How does an antibody grip a patch where greasy side chains lie among charged and polar ones? It must cover the former without stranding the latter away from water. That is the problem posed by this site, made of helices and loops, on a bacterial NIF system FeS cluster assembly NifU N-terminal domain-containing protein.

The target sequence is: MQKNEYAENTDSLQKPKNMYRMNDPDGSAYIKGLCGDSMEMYLVIQDDFVKETSFFTDGCTVSIACGATVTMLAKGKRVMDVLRLSPADVLAVLPDLPEGNVHCAILAIMTLHKALADYLLSRQA

The starting antibody Fv is: VH: EVQLVESGGGLVQPGGSLRLSCSASGFTFSIFAMHWVRQVPGKGLVWISFTNSNDDEKAYADSVRGRFIISRDNAKNTLYLEMNNLRGEDTAVYYCARLGFFSADWGQGTLVTVSS VL: DIQLTQSPDSLAVSLGERATINCKSSQSLLDDDLGVNLLNWYQQRPGQPPRLLIHWGSNRASGVPDRFSGSGFGTDFTLTITSLQAEDVAIYYCQQSLSNPYTFGQGTKLEIK

Folding the sequences together gives this model.
Amino acid sequence: MQKNEYAENTDSLQKPKNMYRMNDPDGSAYIKGLCGDSMEMYLVIQDDFVKETSFFTDGCTVSIACGATVTMLAKGKRVMDVLRLSPADVLAVLPDLPEGNVHCAILAIMTLHKALADYLLSRQA
Amino acid sequence: EVQLVESGGGLVQPGGSLRLSCSASGFTFSIFAMHWVRQVPGKGLVWISFTNSNDDEKAYADSVRGRFIISRDNAKNTLYLEMNNLRGEDTAVYYCARLGFFSADWGQGTLVTVSS
Amino acid sequence: DIQLTQSPDSLAVSLGERATINCKSSQSLLDDDLGVNLLNWYQQRPGQPPRLLIHWGSNRASGVPDRFSGSGFGTDFTLTITSLQAEDVAIYYCQQSLSNPYTFGQGTKLEIK
């Protein structure tokens, strides 16, 4: 199946594989940071584990790296372990993150946690 | 300001040994992997070795494996390269480098000459 | 080991013109976890250590003029220098950081015609 193959392949060739807006996630979130950058997170959760993740950002390359890192760290973890992820975990993967861009790691973690909260609240009848 | 300063280069005979040091300042040394890269005068850059932040995962180019030992002392902010059984082809400028995702920092280099 | 082959080995370009340097990798430099190409470009002026110009295939490092740009994906990468300046005389290297041992291209010497 190759619908919009040329345009989609061109875009995906320049972006992380999981940088896309997911249809029908179990939890999702959007946050617009103070500097105008936005971050979106999407989670598929099965049996109390994060099975799939995706993100989208209109920010710079550092924002993309942070979103990719946060979703990589969350994938395969139990929901409660994802709640323990922090900006420090992102900095451990990206230790040369410029000081002026630490807010990108914070935004990514906040968006992840908000997406998880969305999931938890949606489980209530 | 990030600074990397190599020392310990010099003239040595084939089969001899040298220990290079790289003093780091201006960043939290203990959380970064560090690298050695060499350059034969007039030639290109050749990666030699790296060690991770905890000094427990290391890699070497085939040309130096078994002869060179990379190590670090995080308390002293210092990276080391112990070079044994030196050969003429080891003659080069040796650079200490921090090769990150968003930035790279290099020292000025120290010259090692292996000649009889 | 991942081999990087640059072309051309040297080139001479008039001031104000465009220079194009290619780098070909023996295998894909795409990091599956991060979704980015781990291909860097360095400038080395005579008597100086290397200076990072481009990381992740296309992202300019801090302080690098807009006339430097990188492009490419997977195995084929290009460094483009527009409006060539006298200070751009240097040797340019591509370098991969996907897997150990990290490797460099053989270098491309850029001169003013």
């Amino acid at each position: 199946m190759q619908k919009n193959e040329y345009a989609e392949n061109t875009d995906s060739l320049q972006k992380p594989k999981n940088m896309y807006r997911m249809n029908d996630p179990d939890g999702s979130a959007y946050i617009k940071g103070l500097c105008g950058d936005s971050m979106e997170m999407y989670l598929v959760i099965q049996d109390d584990f994060v099975k799939e993740t995706s993100f989208f950002t209109d920010g710079c390359t550092v924002s993309i790296a942070c979103g990719a890192t946060v979703t990589m760290l969350a994938k395969g973890k139990r929901v409660m372990d994802v709640l323990r992820l922090s900006p420090a975990d992102v900095l451990a993967v990206l230790p040369d993150l410029p000081e002026g861009n630490v807010h990108c790691a914070i935004l990514a973690i906040m968006t992840l946690h908000k997406a998880l909260a969305d999931y938890l609240l949606s489980r209530q009848a | 300001e990030v600074q990397l300063v190599e020392s310990g280069g010099g003239l040595v005979q084939p089969g001899g040994s040298l220990r290079l040091s790289c003093s780091a300042s201006g960043f939290t040394f203990s959380i970064f992997a560090m690298h050695w890269v060499r350059q034969v005068p007039g030639k290109g850059l050749v990666w030699i070795s790296f060690t991770n932040s905890n000094d427990d995962e290391k890699a070497y180019a085939d040309s130096v494996r078994g002869r060179f030992i990379i190590s670090r002392d995080n308390a002293k902010n210092t990276l080391y390269l112990e070079m044994n059984n030196l050969r003429g082809e080891d003659t080069a400028v040796y650079y200490c480098a921090r090769l990150g995702f968003f930035s790279a920092d290099w020292g000025q280099g120290t010259l090692v000459t292996v000649s009889s | 080991d991942i081999q990087l082959t640059q072309s051309p080995d040297s080139l001479a370009v008039s001031l104000g013109e465009r220079a194009t340097i290619n780098c070909k990798s023996s295998q894909s430099l795409l990091d599956d976890d991060l979704g980015v190409n781990l291909l860097n470009w360095y400038q080395q002026r005579p008597g100086q250590p290397p200076r990072l110009l481009i990381h992740w295939g296309s992202n300019r490092a801090s302080g690098v003029p807009d006339r430097f740009s990188g492009s490419g994906f997977g195995t084929d990468f290009t460094l483009t220098i527009t409006s060539l300046q006298a200070e751009d005389v240097a040797i340019y290297y591509c370098q991969q950081s996907l897997s150990n041992p990290y490797t460099f291209g053989q270098g491309t010497k850029l001169e003013i015609k």

Numbering runs sequentially along each chain. All structures and binding effects here come from computation, not experiment. Each round is compared with the reference, the best design so far.

At the start, heavy-chain Phe101 rests on target Leu94 and hydrogen-bonds through the backbone to target Asp96, while light-chain Asn59 touches and hydrogen-bonds to target Thr61. Would dropping heavy-chain Phe101Tyr/light-chain Asn59Asp mean missing a better binder? Yes, predicted binding improves, and the pair enters the reference. Tyr101 keeps both contacts, and Asp59 only grazes Thr61. Light-chain Phe73 gains target Gln14, while heavy-chain Phe102 loses target Ala65. These shifts do not clearly explain the gain.

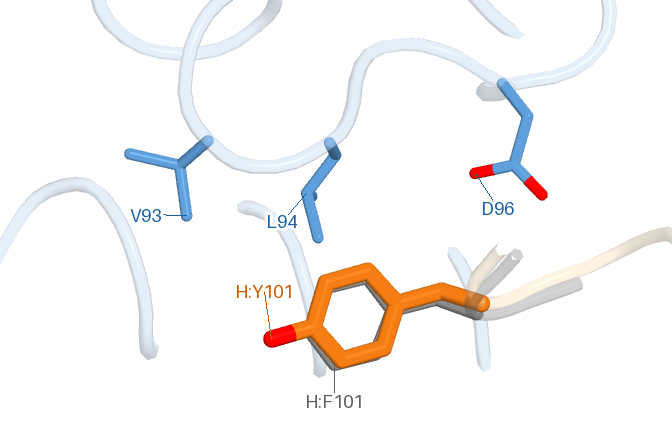
Heavy-chain Phe101Tyr beside target Val93, Leu94 and Asp96, with the old side chain gray, the new one orange and target residues blue. Each close-up shows one of several predicted models, with close polar atoms joined by dashes; the text follows the consensus of the predictions, so the two can differ.

Heavy-chain Ile31 lies against target Pro95, and Tyr101 against target Leu94. After heavy-chain Ile31Gly/Tyr101Phe, does the antibody bind more or less avidly? Apparently neither; modelled binding looks unchanged, so the reference stands. Gly31 hardly reaches Pro95 and light-chain Phe73 loses target Leu13, but Phe101 keeps tyrosine's contacts. The ring probably matters more than its hydroxyl.

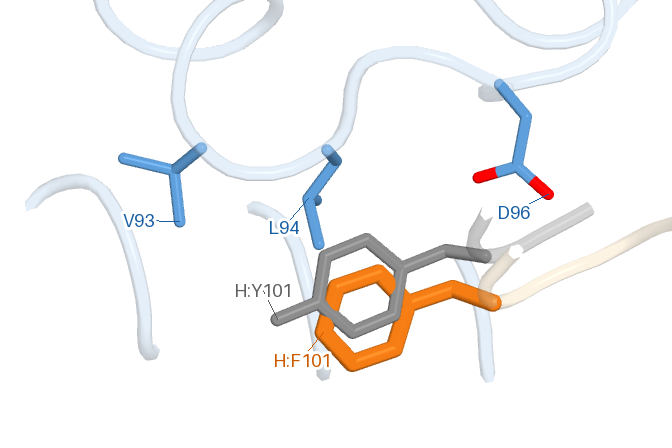
Heavy-chain Tyr101Phe with target Val93, Leu94 and Asp96.

Light-chain Gly35 skims target Gln14, Lys15 and Pro16. Does Gly35Tyr make the antibody bind better? No, it is predicted to bind far worse, and no reliable pose emerges. The loop may need glycine's flexibility, or lack room for a ring.

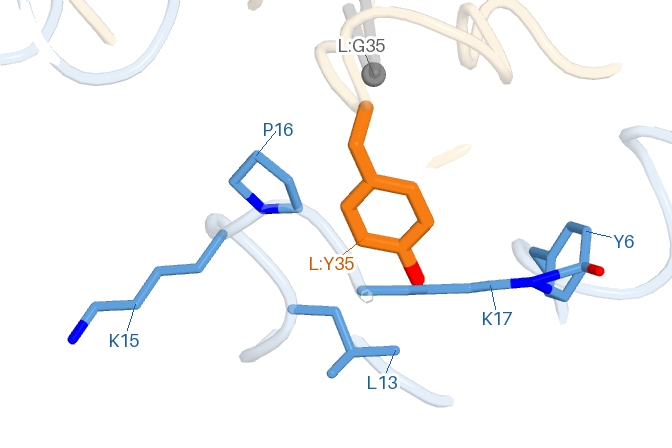
Light-chain Gly35Tyr with target Leu13, Lys15, Pro16 and Lys17.

Next door, light-chain Leu34 only brushes target Pro16, Ala65, Ala68 and Thr69. Would skipping Leu34Phe cost us a better binder? Yes, keep it; computed binding improves, and it joins the reference. Phe34 settles against target Ala65, Ala68 and Leu94. The larger ring seems to fill nonpolar space that leucine barely reached.

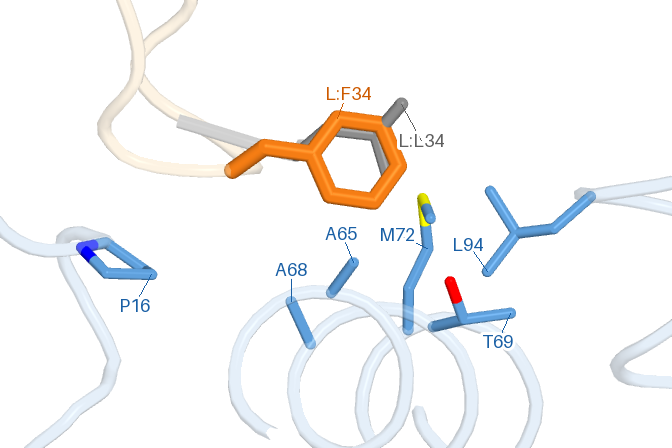
Light-chain Leu34Phe with target Ala65, Ala68, Met72 and Leu94.

Heavy-chain Tyr101 covers target Leu94, and Phe102 spans target Val62, Leu94, Asp96, Leu97 and Pro98. Is binding tighter or looser after Tyr101Leu/Phe102Met? Much looser, the prediction says, with no dependable pose. Both replacements are hydrophobic, so greasiness alone seems insufficient. Ring shape probably matters at one or both positions.

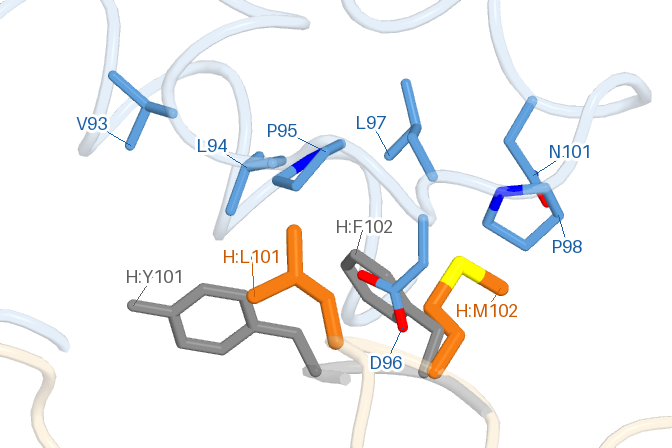
Heavy-chain Tyr101Leu/Phe102Met, laid onto the earlier pose, with target Leu94, Asp96, Leu97 and Pro98.

Light-chain Asp31 and Asn100 have no lasting contact with the target. Does Asp31Asn/Asn100Ile help? No, predicted binding stays about the same, and the pair is left behind. Neither new side chain engages the target, which likely explains the indifference.

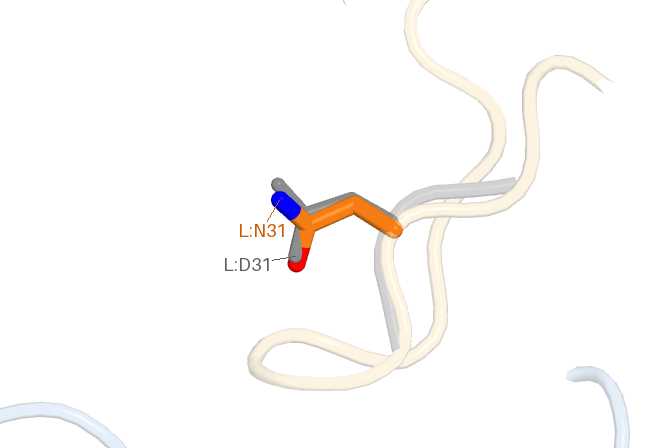
Light-chain Asp31Asn, with no target residue close enough to draw.

Heavy-chain Ile31 still leans on target Pro95, while light-chain Leu38 makes no steady contact. Would we miss a better binder without heavy-chain Ile31Lys/light-chain Leu38Phe? Yes, modelled binding rises, and both are carried forward. Lys31 scarcely meets Pro95, and Phe38 stays off the target. However, light-chain Asp33 gains a salt bridge to target Lys17, and light-chain Phe34 reaches target Met72. The benefit may be indirect, through the seating of that loop, and cannot be assigned to either mutation.

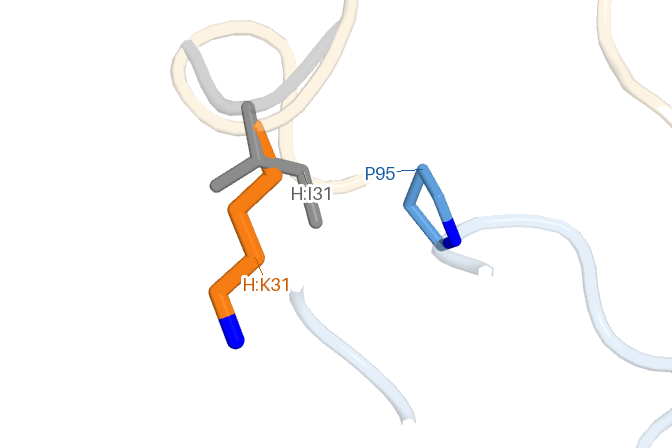
Heavy-chain Ile31Lys with target Pro95.

Heavy-chain Phe102 sits among target Val62, Leu94, Leu97 and Pro98, and Ser103 hydrogen-bonds to target Asp96, in part through the backbone. After Phe102His/Ser103Asp, is binding more or less avid? Far less avid, by the prediction, and no trustworthy pose remains. Histidine may be too polar for these surroundings, and the new aspartate could repel Asp96. Either might be responsible.

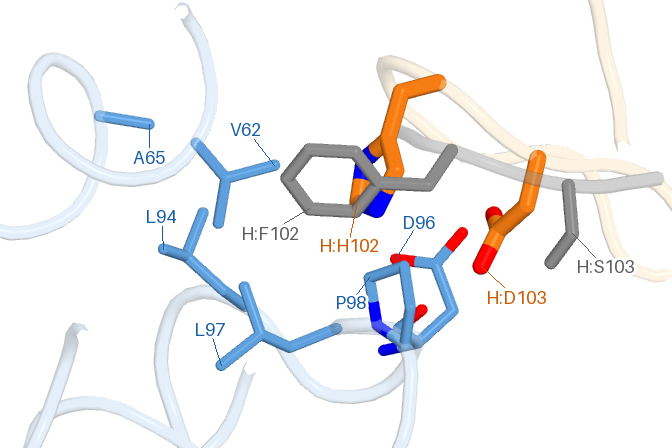
Heavy-chain Phe102His/Ser103Asp, laid onto the earlier pose, with target Val62, Leu94, Asp96 and Leu97.

Neither light-chain Leu30 nor Asp31 holds the target steadily. Does Leu30Phe/Asp31Asn improve binding? Yes, computed binding goes up, and this becomes the reference. Phe30 lies against target Leu13 and Gln14, while Asn31 stays clear. Light-chain Asp32 now rests on target Lys17, though Phe34 loses target Ala68. The ring's added surface is a plausible reason, but neither mutation is tested alone.

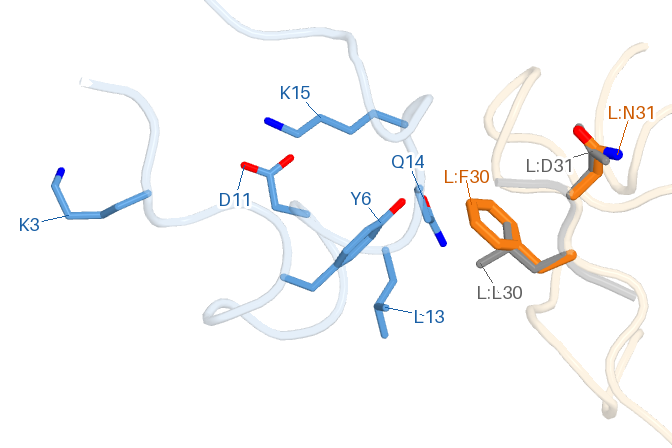
Light-chain Leu30Phe/Asp31Asn with target Tyr6, Leu13, Gln14 and Lys15.

Light-chain Asp32 meets target Lys17 through packing, a salt bridge and a backbone hydrogen bond, and light-chain Asp59 by now hydrogen-bonds to target Thr61. Would discarding Asp32Asn/Asp59Gln lose a better binder? No, it is expected to bind about the same, so the reference holds. Asn32 keeps only the backbone bond, and Gln59 simply rests on Thr61. The lost polar links may be worth little, perhaps because water competes for them.

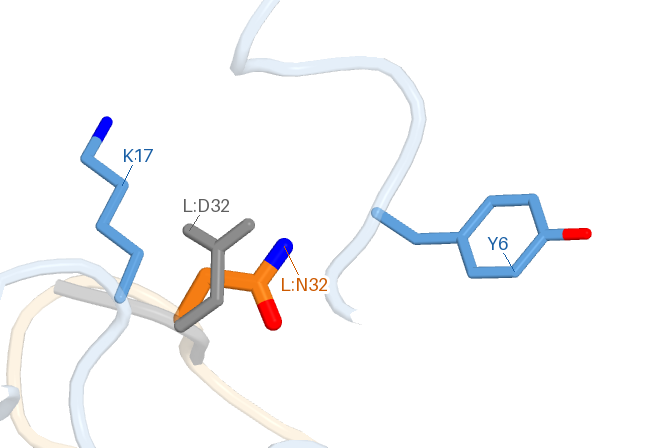
Light-chain Asp32Asn with target Tyr6 and Lys17.

Heavy-chain Ser103 has both backbone and side-chain hydrogen bonds to target Asp96. Does Ser103Arg tighten or loosen the grip? Apparently neither in the prediction, and serine stays. Arg103 keeps the backbone bond and lies along Asp96 without forming a salt bridge. Placing opposite charges nearby seems not to be enough.

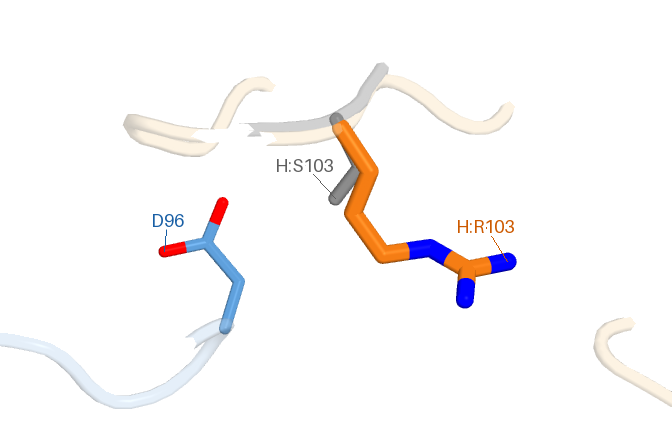
Heavy-chain Ser103Arg with target Asp96.

Light-chain Phe30 covers target Leu13 and Gln14, and Gly35 passes lightly over target Gln14 through Pro16. Does Phe30Trp/Gly35His bind better? No, modelled binding is far worse. Trp30 keeps only Gln14, while His35 touches target Pro16, Phe55 and Ile64 and hydrogen-bonds to target Asn18. The pose shifts, and light-chain Val36 reaches target Thr61, but light-chain Asp32 loses its backbone bond to target Lys17, and Asp33 loses both Lys17 and target Met72. As with tyrosine, bulk at 35 may dislodge the loop, although Trp30 could share the blame.

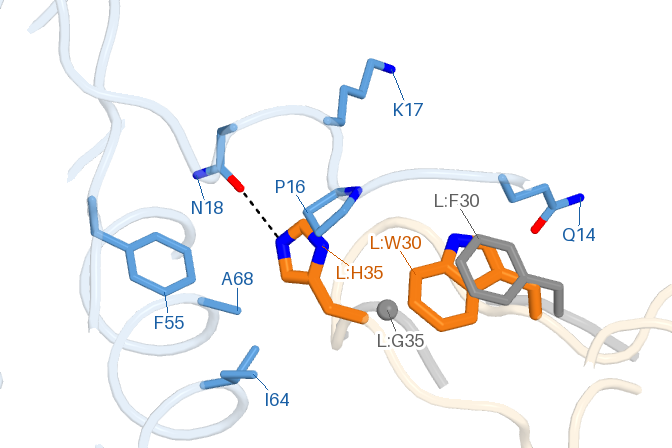
Light-chain Phe30Trp/Gly35His with target Gln14, Pro16, Asn18, Phe55 and Ile64.

Heavy-chain Tyr101 rests on target Leu94, and light-chain Asp32 pairs with target Lys17. Is a better binder missed by dropping heavy-chain Tyr101Glu/light-chain Asp32Asn? No, drop it; predicted binding falls steeply. Both positions keep only their backbone bonds, and the pose moves. Light-chain Phe30 loses target Leu13, and Phe34 loses target Ala65 and Leu94. Since Asn32 was tolerated in another pairing, suspicion falls on Glu101, which swaps a ring for a negative charge near target Asp96.

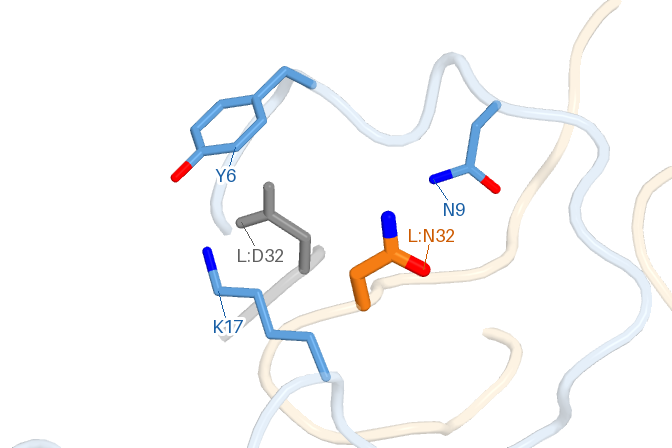
Light-chain Asp32Asn with target Tyr6, Asn9 and Lys17.

Light-chain Phe34 nestles against target Ala65, Met72 and Leu94. After Phe34Glu, does the antibody bind more or less avidly? Much less avidly, the computation suggests. Glu34 merely grazes target Pro16, Ile64 and Ala68, and light-chain Asp33 loses Met72. A carboxylate probably cannot repay the cost of shedding water on this nonpolar surface.

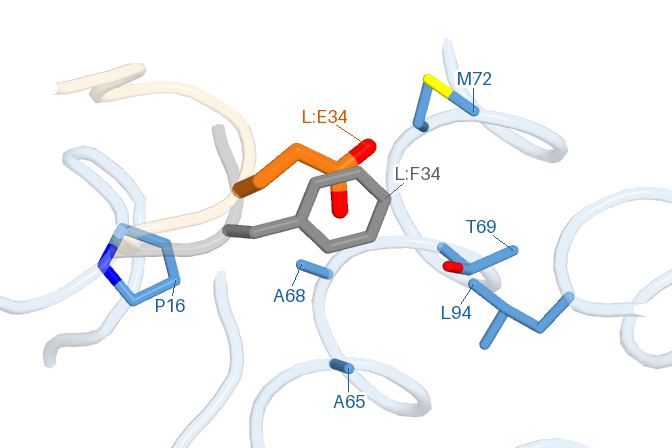
Light-chain Phe34Glu with target Ala65, Ala68, Met72 and Leu94.

Heavy-chain Lys31 makes faint contact with target Pro95, as Gly100 does with target Asp96. Does Lys31Ser/Gly100Lys raise affinity? No, predicted affinity drops sharply, and no credible pose is found. Position 31 has accepted isoleucine, glycine and lysine, so Lys100 is the likelier cause, perhaps crowding or distorting the loop that holds Asp96.

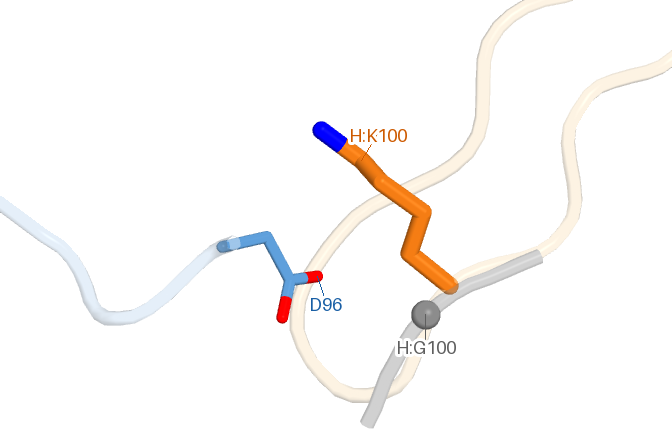
Heavy-chain Gly100Lys with target Asp96.

Heavy-chain Phe102 touches target Val62, Leu94 and Asp96 through Pro98, while light-chain Phe30 touches target Leu13 and Gln14. Would omitting heavy-chain Phe102Leu/light-chain Phe30Tyr forfeit a better binder? No, computed binding declines greatly. Tyr30 keeps its contacts and adds hydrogen bonds to the backbone of target Leu13 and Lys15. Leu102, however, retains only Asp96 and Leu97, and light-chain Phe34 loses Leu94. Leucine probably underfills the space, though the two mutations are not separated.

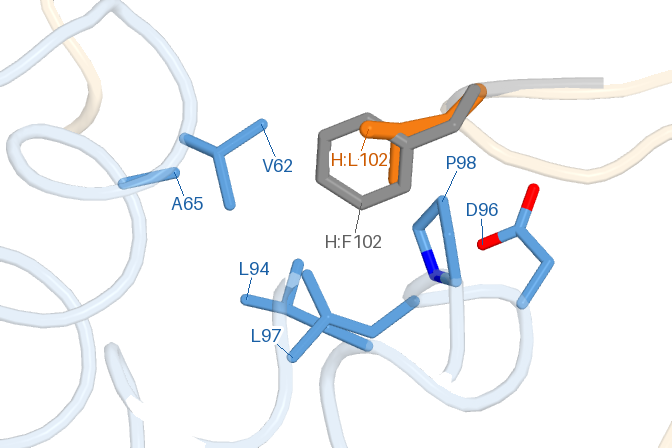
Heavy-chain Phe102Leu with target Val62, Leu94, Asp96, Leu97 and Pro98.

The best design overall carries heavy-chain Ile31Lys/Phe101Tyr and light-chain Leu30Phe/Asp31Asn/Leu34Phe/Leu38Phe/Asn59Asp. It is predicted to bind far better than the start, with a confidently modelled interface.

Its sequence is: VH: EVQLVESGGGLVQPGGSLRLSCSASGFTFSKFAMHWVRQVPGKGLVWISFTNSNDDEKAYADSVRGRFIISRDNAKNTLYLEMNNLRGEDTAVYYCARLGYFSADWGQGTLVTVSS VL: DIQLTQSPDSLAVSLGERATINCKSSQSLFNDDFGVNFLNWYQQRPGQPPRLLIHWGSDRASGVPDRFSGSGFGTDFTLTITSLQAEDVAIYYCQQSLSNPYTFGQGTKLEIK

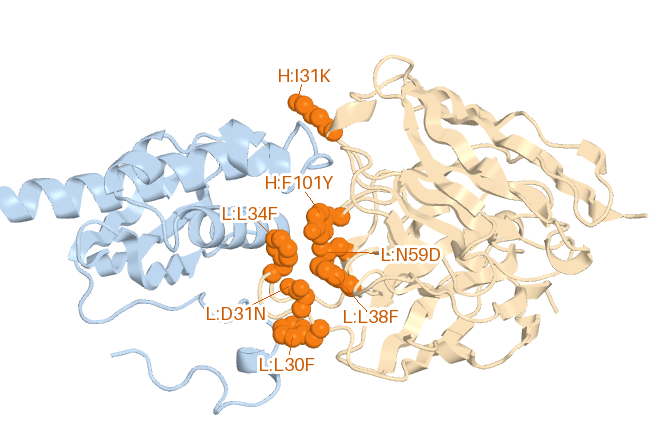
The whole final complex, with the target pale blue, the binder pale orange and the side chains that differ from the start as orange spheres.

For this target, the predictions favor aromatic rings on nonpolar surface: tyrosine or phenylalanine at heavy-chain 101, and phenylalanine at heavy-chain 102 and light-chain 34, all converging on target Leu94. Light-chain Phe30 extends the interface to target Leu13 and Gln14. Heavy-chain Phe32 on target Pro95 and Asp96, and light-chain Trp56 on target Thr61 and Ala65, also contribute contacts but were never varied.

Around these rings, the predictions favor keeping the backbone hydrogen bonds from heavy-chain 101 through 103 to target Asp96, and from light-chain 32 to target Lys17. Light-chain Asp33 adds a salt bridge to Lys17, while the side chains at heavy-chain 31 and 103 and light-chain 32 and 59 allow some latitude. The changes to avoid are acids on the nonpolar patch, smaller or more polar substitutes for the central rings, and bulky replacements for light-chain Gly35 or, probably, heavy-chain Gly100.